Student: The target is a DUF1801 domain-containing protein from Alphaproteobacteria: MVDNVENFRARIDPQSLDTVDALRALIERSHSGLTERIKWNAPSFAVGDEDRITLGVERSGGVRVVFHRGAKPRSSEGFSFQDSAGIARWLAPDRGIVIFRNREDVEERAEAFLDLCTRWLAATS

The starting design is an antibody Fv: VH: QVQLQQSGSELVRPGASVKLSCKASGYTSNFGSMHWVKQRPGQGLEWIGTIFIFTRYTYYDEKFKNKATLTVDTSSSTAFMQLSSLTSEDSAVYFCTRSLRRGDKRFPFAYWGQGTLVTVSA VL: QAVVTQESALTTSPGETVTLTCRSSTGAVTEGHYANWVQEKPDHFFTGLIGDTSNRVPGVPARFSGSLIGHKAALTITGAQTEDESVYFCALKYNSHHVFGGGTKLTVL

In silico complex, binder last:
């Protein structure tokens, strides 16, 4: 059972850790009021008590980033968000996924990812 | 039209350090990566390292990780490489080379500077 | 560390098709090596030609093409011109590192 971010970091392989930490740093830069905690066995970032961005480690060693509006069911009626850089795959108007293969992939797409995080957190706060 | 203008040649003594510069023009974005390459006569090209301009994160070839330090100053659109503890083996022409605008791993060596000659002489 | 190997020299004539190759000591060259080709003209004048195995850098003439052939990366010049006389380097990517080949001197007679 993973109960905090440091225990999570200690359990994953070094390449995945490098990727996760790069993403955590960018997400922290995107918004000043974030709380990081473990949800769904991975680091999750919340505004108040509402989770908005959650990580996951892929079996391949890549890292999934999920943009969402928390655990509670919500209607997407009237909700609109534009991923102008087109870096995420949107499964619903309010649920998007992007996968980073490794640390270098994060570094290459860092500015677009930071912008996406910033806009997402503004749109969902 | 991306152009990379490198600093002038350097004549330095063993044990010293030198800081080479590479000024980019024609770019309107901080995206991408800058690479540094060494060329000695008859030795071909050696990749020294890469710096990602937005994050400043660096990768170095193992041979150079204790020799070279890569930095950027985005306000002046200039990348730098410092070489330390110089020896005669460091005498070479050094190039900066930049990826295509989007920082794509697919085109790391699209645009090249004119090179800077470093001569290490006792 | 991986070694990237190229022909040391090749000779062609104007109008001919010539192919330069790029081999990896670690095995077959794949799309995951992101083969790049760079041209060096006299006095250290370098320009990028090909990236991602087969994609031309903008502005590169269409006579330059890249591919994978027989477990190697290849640069093909279709209809060589006298100004194509140059040294051509390939570079292969291994994780986050890059390795250049020794360069091929192409002579166009």
């Amino acid at each position: 059972m993973v109960d905090n971010v440091e225990n999570f970091r200690a359990r994953i392989d070094p390449q995945s850790l490098d990727t996760v930490d790069a993403l955590r740093a960018l997400i922290e830069r995107s918004h000043s009021g974030l709380t990081e905690r473990i949800k769904w066995n991975a680091p999750s970032f919340a505004v108040g008590d509402e989770d908005r961005i959650t990580l996951g480690v892929e079996r391949s060693g890549g890292v999934r980033v999920v943009f969402h509006r928390g655990a509670k069911p919500r209607s997407s009626e009237g909700f609109s968000f534009q991923d102008s850089a087109g870096i995420a795959r949107w499964l619903a108007p309010d649920r998007g996924i992007v996968i980073f293969r490794n640390r270098e992939d994060v570094e290459e797409r860092a500015e677009a990812f930071l912008d996406l995080c910033t806009r997402w957190l503004a749109a969902t706060s | 039209q991306v152009q990379l203008q490198q600093s002038g040649s350097e004549l330095v003594r063993p044990g010293a350090s030198v800081k080479l510069s590479c000024k980019a023009s024609g770019y309107t974005s901080n995206f991408g990566s800058m690479h540094w390459v060494k060329q000695r006569p008859g030795q071909g090209l050696e990749w020294i390292g890469t710096i990602f301009i937005f994050t400043r994160y660096t990768y170095y070839d193992e041979k150079f990780k204790n020799k070279a330090t890569l930095t950027v100053d985005t306000s002046s659109s200039t990348a730098f490489m410092q070489l330390s503890s110089l020896t005669s083996e460091d005498s070479a022409v050094y190039f900066c080379t930049r990826s295509l605008r989007r920082g794509d791993k697919r085109f790391p060596f699209a645009y090249w500077g004119q090179g800077t000659l470093v001569t290490v002489s006792a | 560390q991986a070694v990237v190997t190229q022909e040391s020299a090749l000779t062609t004539s104007p109008g001919e098709t010539v192919t330069l190759t790029c081999r990896s000591s670690t095995g077959a060259v794949t799309e995951g090596h992101y083969a790049n080709w760079v041209q060096e003209k006299p006095d250290h004048f370098f320009t990028g030609l090909i990236g991602d195995t087969s994609n031309r850098v903008p502005g590169v003439p269409a006579r330059f093409s890249g591919s994978l052939i027989g477990h190697k990366a290849a640069l093909t010049i279709t209809g060589a011109q006298t100004e194509d006389e140059s040294v051509y380097f390939c570079a292969l990517k291994y994780n986050s590192h890059h390795v250049f080949g020794g360069g091929t001197k192409l002579t166009v007679l």

How does it sit on the target?

Tutor: Every structure and outcome here is computed rather than measured, so real binding may differ. H: and L: mark the antibody's heavy and light chains, numbered sequentially, and unprefixed residues are the target's.

The antibody faces an acidic helix. H:F52 lies across E104, E107 and E108, H:F54 covers A110, E111 and L114, and H:Y57 rests against R103 and E107. H:T55 hydrogen-bonds to E107. H:Y59 and L:S96 hydrogen-bond to E104, which also forms a salt bridge with L:K93. This is our first working design, the reference for comparison.

Student: Does F to L at position H:52, with S to G at L:96, outperform it?

Tutor: No, it is predicted to underperform badly. The mutations remove the ring spanning three glutamates and a hydrogen bond to E104. No reliable placement emerges, and either loss could be responsible.

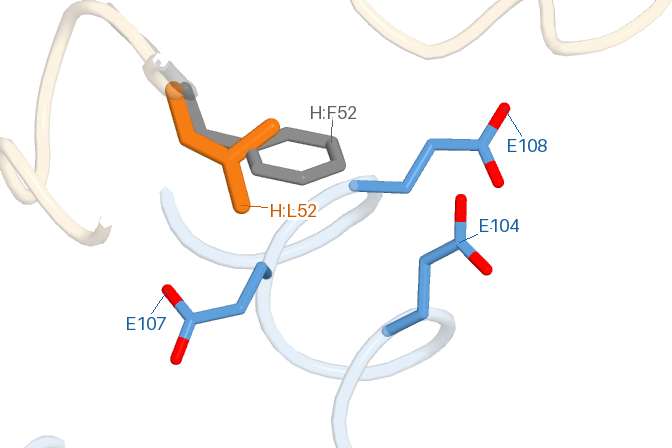
F to L at H:52, overlaid on the earlier pose near E104, E107 and E108, with the old side chain gray, the new one orange and target residues blue. Each close-up shows one of several predicted models, with close polar atoms joined by dashes; the description keeps to bonds found in a majority of the models.

Student: Is F to R at H:52, with F to P at H:54, beneficial, detrimental or neutral?

Tutor: Strongly detrimental, by prediction, with no trustworthy pose. Arginine might seem suited to glutamates, but both rings covering the helix are gone, and proline may distort the loop.

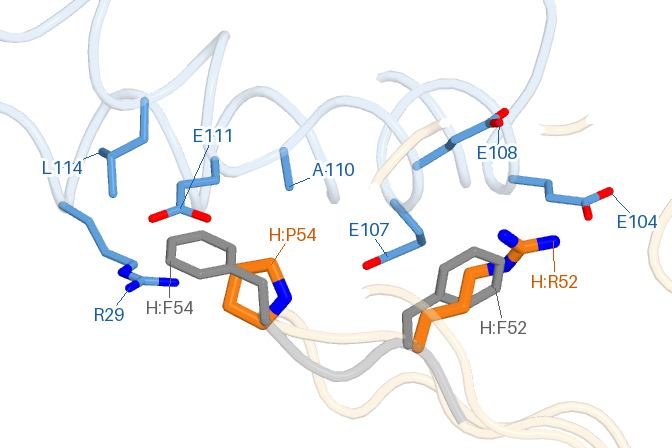
F to R at H:52 and F to P at H:54, overlaid on the earlier pose near E104, E107, E108, E111 and L114.

Student: Is Y to V at H:57, with R to V at H:106, a gain, a loss or neutral for binding?

Tutor: A predicted gain. H:V57 keeps the contact with E107 while giving up R103, and H:V106 meets E108, where the arginine has no stable contact. The antibody shifts, adding hydrogen bonds from H:S33 to E108 and from H:Y59 to the E104 side chain, while H:F54 reaches R29. Smaller side chains may let it settle better, though neither mutation can be credited alone. Both enter the working design.

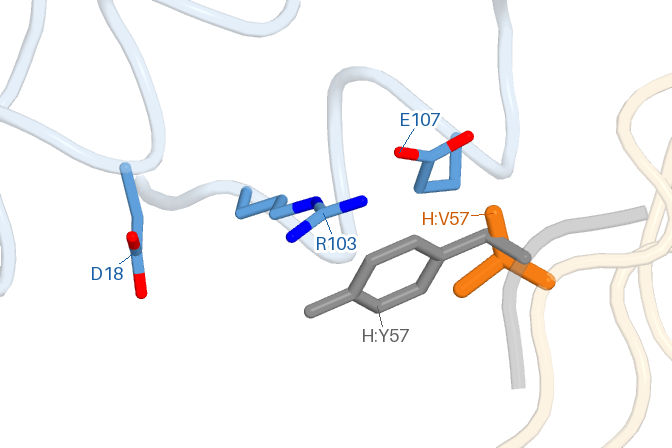
Y to V at H:57, with target D18, R103 and E107.

Student: How do G to N at H:32 and F to N at H:52 affect complex formation?

Tutor: It is predicted to be strongly disfavored, and no dependable arrangement appears. H:G32 makes a backbone hydrogen bond to E108 that a larger residue might disturb, and asparagine at H:52 offers much less surface than the ring.

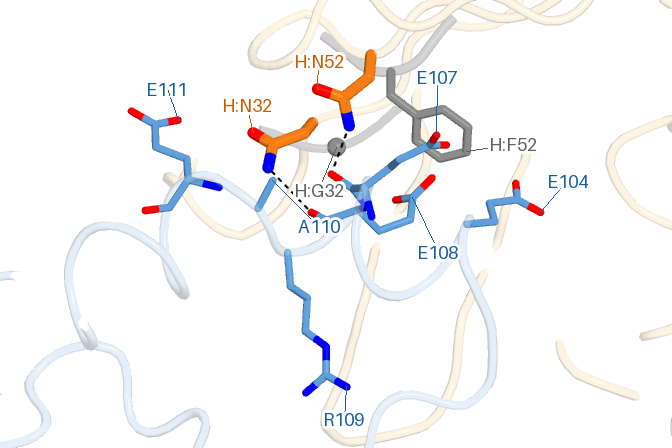
G to N at H:32 and F to N at H:52, with target E104 and E107 through E111.

Student: Does F to Y at H:52, with V to R at H:106, outperform the working design?

Tutor: No, it is expected to do far worse. It adds a hydroxyl to the ring among the glutamates and removes the valine touching E108. Without a credible pose, the new contacts are unknown.

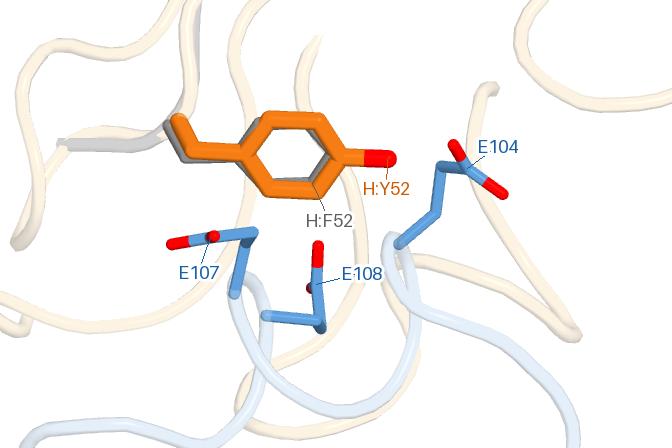
F to Y at H:52, overlaid on the earlier pose beside E104, E107 and E108.

Student: Which label suits T to S at H:28 with H to Y at L:98: beneficial, detrimental or neutral?

Tutor: Beneficial, in the prediction. Neither position holds a consistent target contact before or after. L:S96 now rests against E104, so the effect may be indirect, but the contacts do not really explain it. The working design takes both mutations.

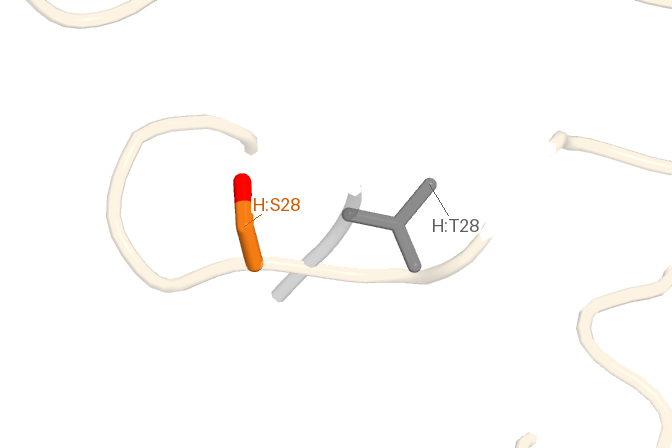
T to S at H:28, with the old binder overlaid on the new pose and no target residue near enough to draw.

Student: Gain, loss or neutral for T to W at H:55 with S to V at L:96?

Tutor: A large predicted loss, with no convincing fit. Tryptophan removes the hydroxyl that bonds to E107 and may be too bulky there, while valine puts a nonpolar group where serine meets E104.

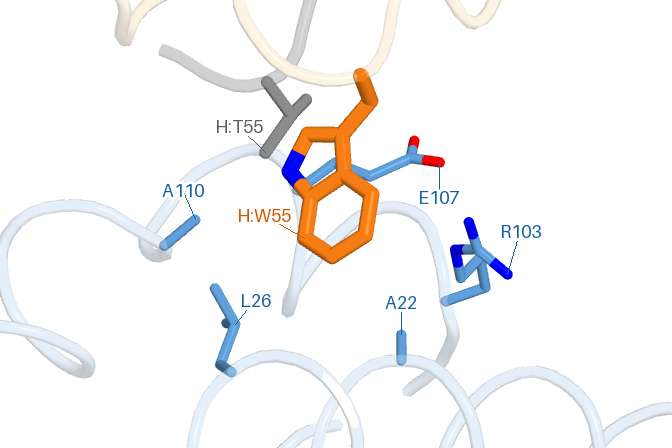
T to W at H:55, with target A22, L26, R103, E107 and A110.

Student: What happens to complex formation with V to Q at H:57 and Y to A at L:34?

Tutor: It is predicted to be disfavored. Glutamine touches E107 as valine does. L:Y34, however, lies against target R101 and hydrogen-bonds to N102, whereas alanine only grazes R101. That makes the missing tyrosine the likelier cause, though this pair cannot prove it.

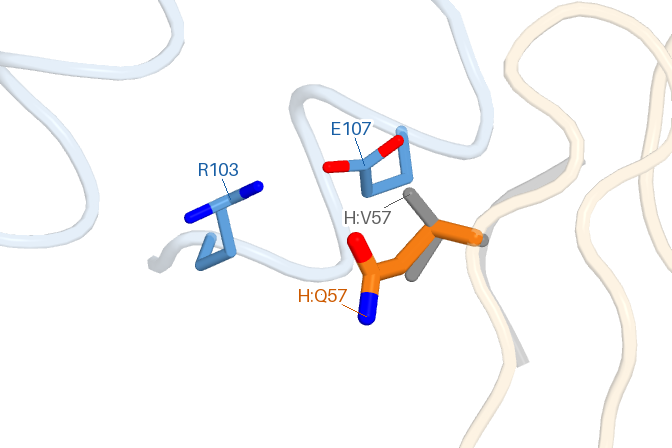
V to Q at H:57, with target R103 and E107.

Student: Does G to A at H:32, with S to G at H:99, beat the working design?

Tutor: No, it is predicted to underperform. Alanine makes fuller contact with E108, but the hydrogen bond from H:S99 to E108 disappears, as do the H:V106 contact with E108 and the L:Y34 bond to N102. H:R101 gains a salt bridge to target D105 while nearing the like charge of R109, and H:D104 gains a backbone hydrogen bond with target R101. Apparently these additions do not repay the losses.

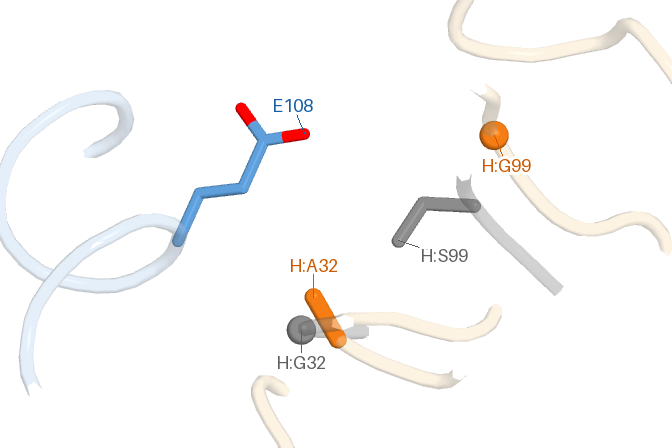
G to A at H:32 and S to G at H:99, with target E108.

Student: Is D to Y at H:104, with Y to T at L:34, beneficial, detrimental or neutral?

Tutor: Detrimental, as modelled. H:D104 only skims R109, and its replacement makes glancing contacts with G86, I87 and R109. Threonine at L:34 loses the N102 bond and most of the contact with target R101. Like alanine, it is probably too short.

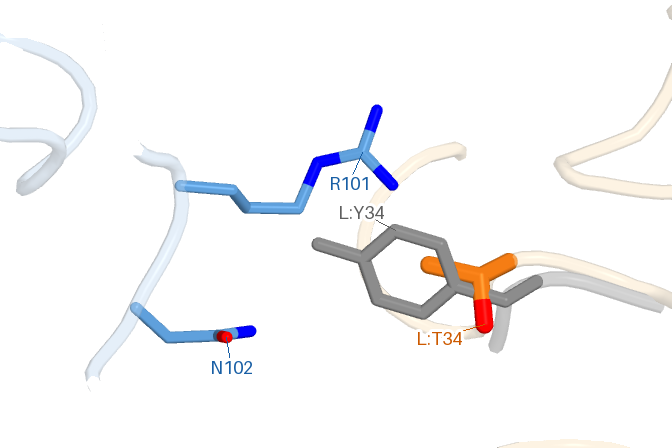
Y to T at L:34, with target R101 and N102.

Student: How would you label D to E at H:104 with D to Y at L:52: gain, loss or neutral?

Tutor: A predicted loss. H:104 stays at the fringe, brushing target R101 as well as R109. Tyrosine at L:52 touches target R101 but cannot replace the aspartate's salt bridge, which suggests that charge matters there.

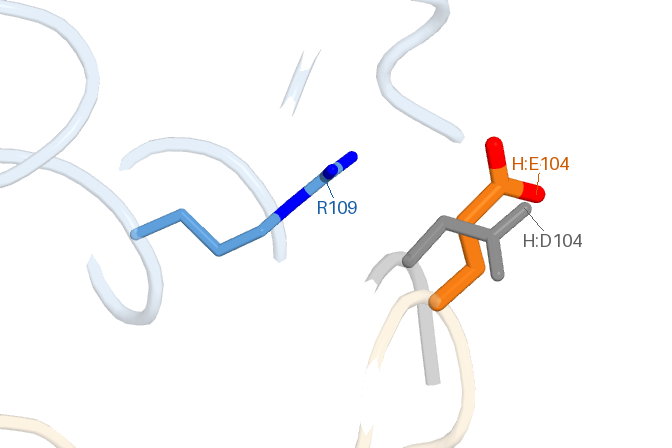
D to E at H:104, with target R109.

Student: What do you predict for complex formation with F to Y at H:52 and R to H at H:101?

Tutor: It is expected to be strongly disfavored. Tyrosine covers the same glutamates, and histidine keeps R109 and adds E108, so the contacts leave this unexplained. Both designs with tyrosine at H:52 fare badly, perhaps because its hydroxyl is hard to accommodate, but each carries another mutation.

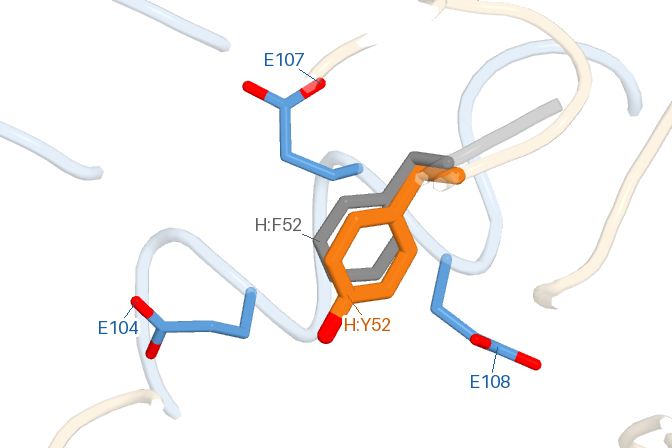
F to Y at H:52, with target E104, E107 and E108.

Student: Does S to H at H:33, with F to L at H:54, outperform the working design?

Tutor: No, it falls far short in the prediction, and its placement is uncertain. Histidine may crowd the spot where serine bonds to E108, and leucine may not span R29, A110, E111 and L114 as the ring does.

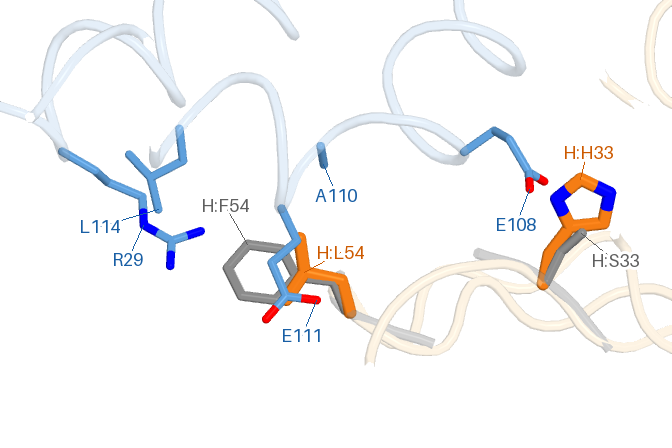
S to H at H:33 and F to L at H:54, overlaid on the earlier pose near R29, E108, A110, E111 and L114.

Student: Beneficial, detrimental or neutral for T to E at H:55 with D to L at L:52?

Tutor: Predicted to be severely detrimental, with no reliable pose. Glutamate replaces a hydrogen-bond partner of E107 with a charge likely to repel it, and leucine cannot form the salt bridge to target R101.

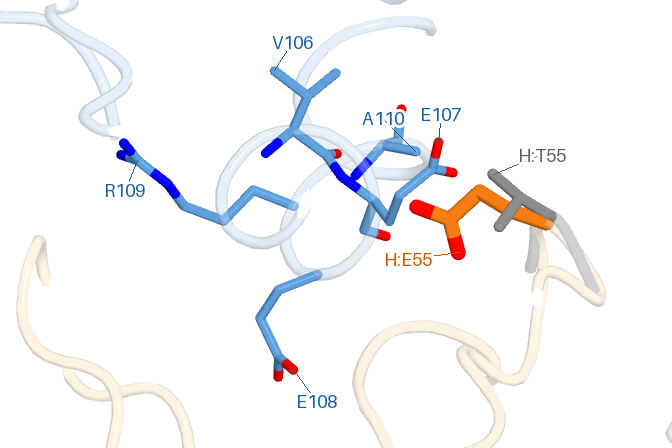
T to E at H:55, overlaid on the earlier pose beside target V106 through A110.

Student: Is F to G at H:54, with N to D at L:95, a gain, a loss or neutral?

Tutor: A large computed loss, without a well-defined complex. Glycine removes the ring covering A110 and L114. L:N95 lightly touches E104, so aspartate there could add repulsion.

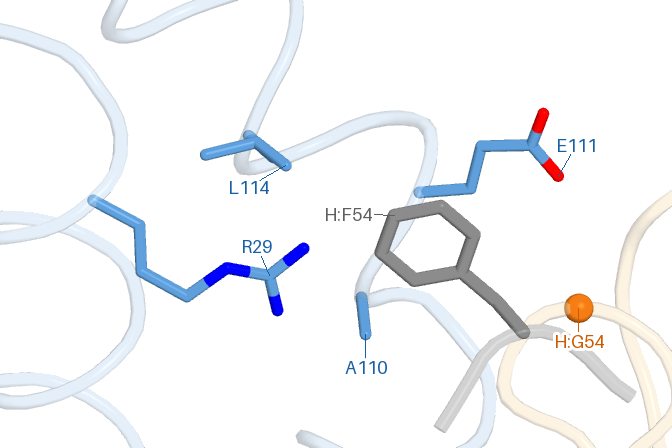
F to G at H:54, with target R29, A110, E111 and L114.

Student: Which design is best overall?

Tutor: The working design, with this sequence: VH: QVQLQQSGSELVRPGASVKLSCKASGYSSNFGSMHWVKQRPGQGLEWIGTIFIFTRVTYYDEKFKNKATLTVDTSSSTAFMQLSSLTSEDSAVYFCTRSLRRGDKVFPFAYWGQGTLVTVSA VL: QAVVTQESALTTSPGETVTLTCRSSTGAVTEGHYANWVQEKPDHFFTGLIGDTSNRVPGVPARFSGSLIGHKAALTITGAQTEDESVYFCALKYNSHYVFGGGTKLTVL

It carries T to S at H:28, Y to V at H:57, R to V at H:106 and H to Y at L:98. It is predicted to be far better than the start, with a confidently modelled interface.

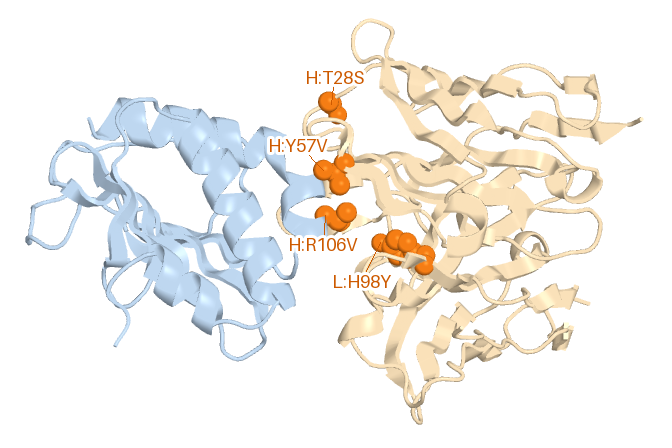
The whole final complex, with the target pale blue, the binder pale orange and side chains that differ from the start as orange spheres.

Student: What does this target want from a binder?

Tutor: The predictions favor phenylalanines at H:52 and H:54, lying along the helix, surrounded by partners for its glutamates. These are small hydroxyl residues at H:33 and H:99 for E108, threonine at H:55 for E107, and H:Y59, L:S96 and the positive L:K93 for E104. Compact valines suit H:57 and H:106. At the neighboring loop, they favor tyrosine at L:34 for target R101 and N102, and aspartate at L:52 to pair with that arginine.

Because the mutations come in pairs, each preference is an inference. On that basis, the predictions argue against replacing either phenylalanine, enlarging the small hydrogen-bonding residues, shortening L:34, neutralizing L:52 or adding negative charge beside the glutamates.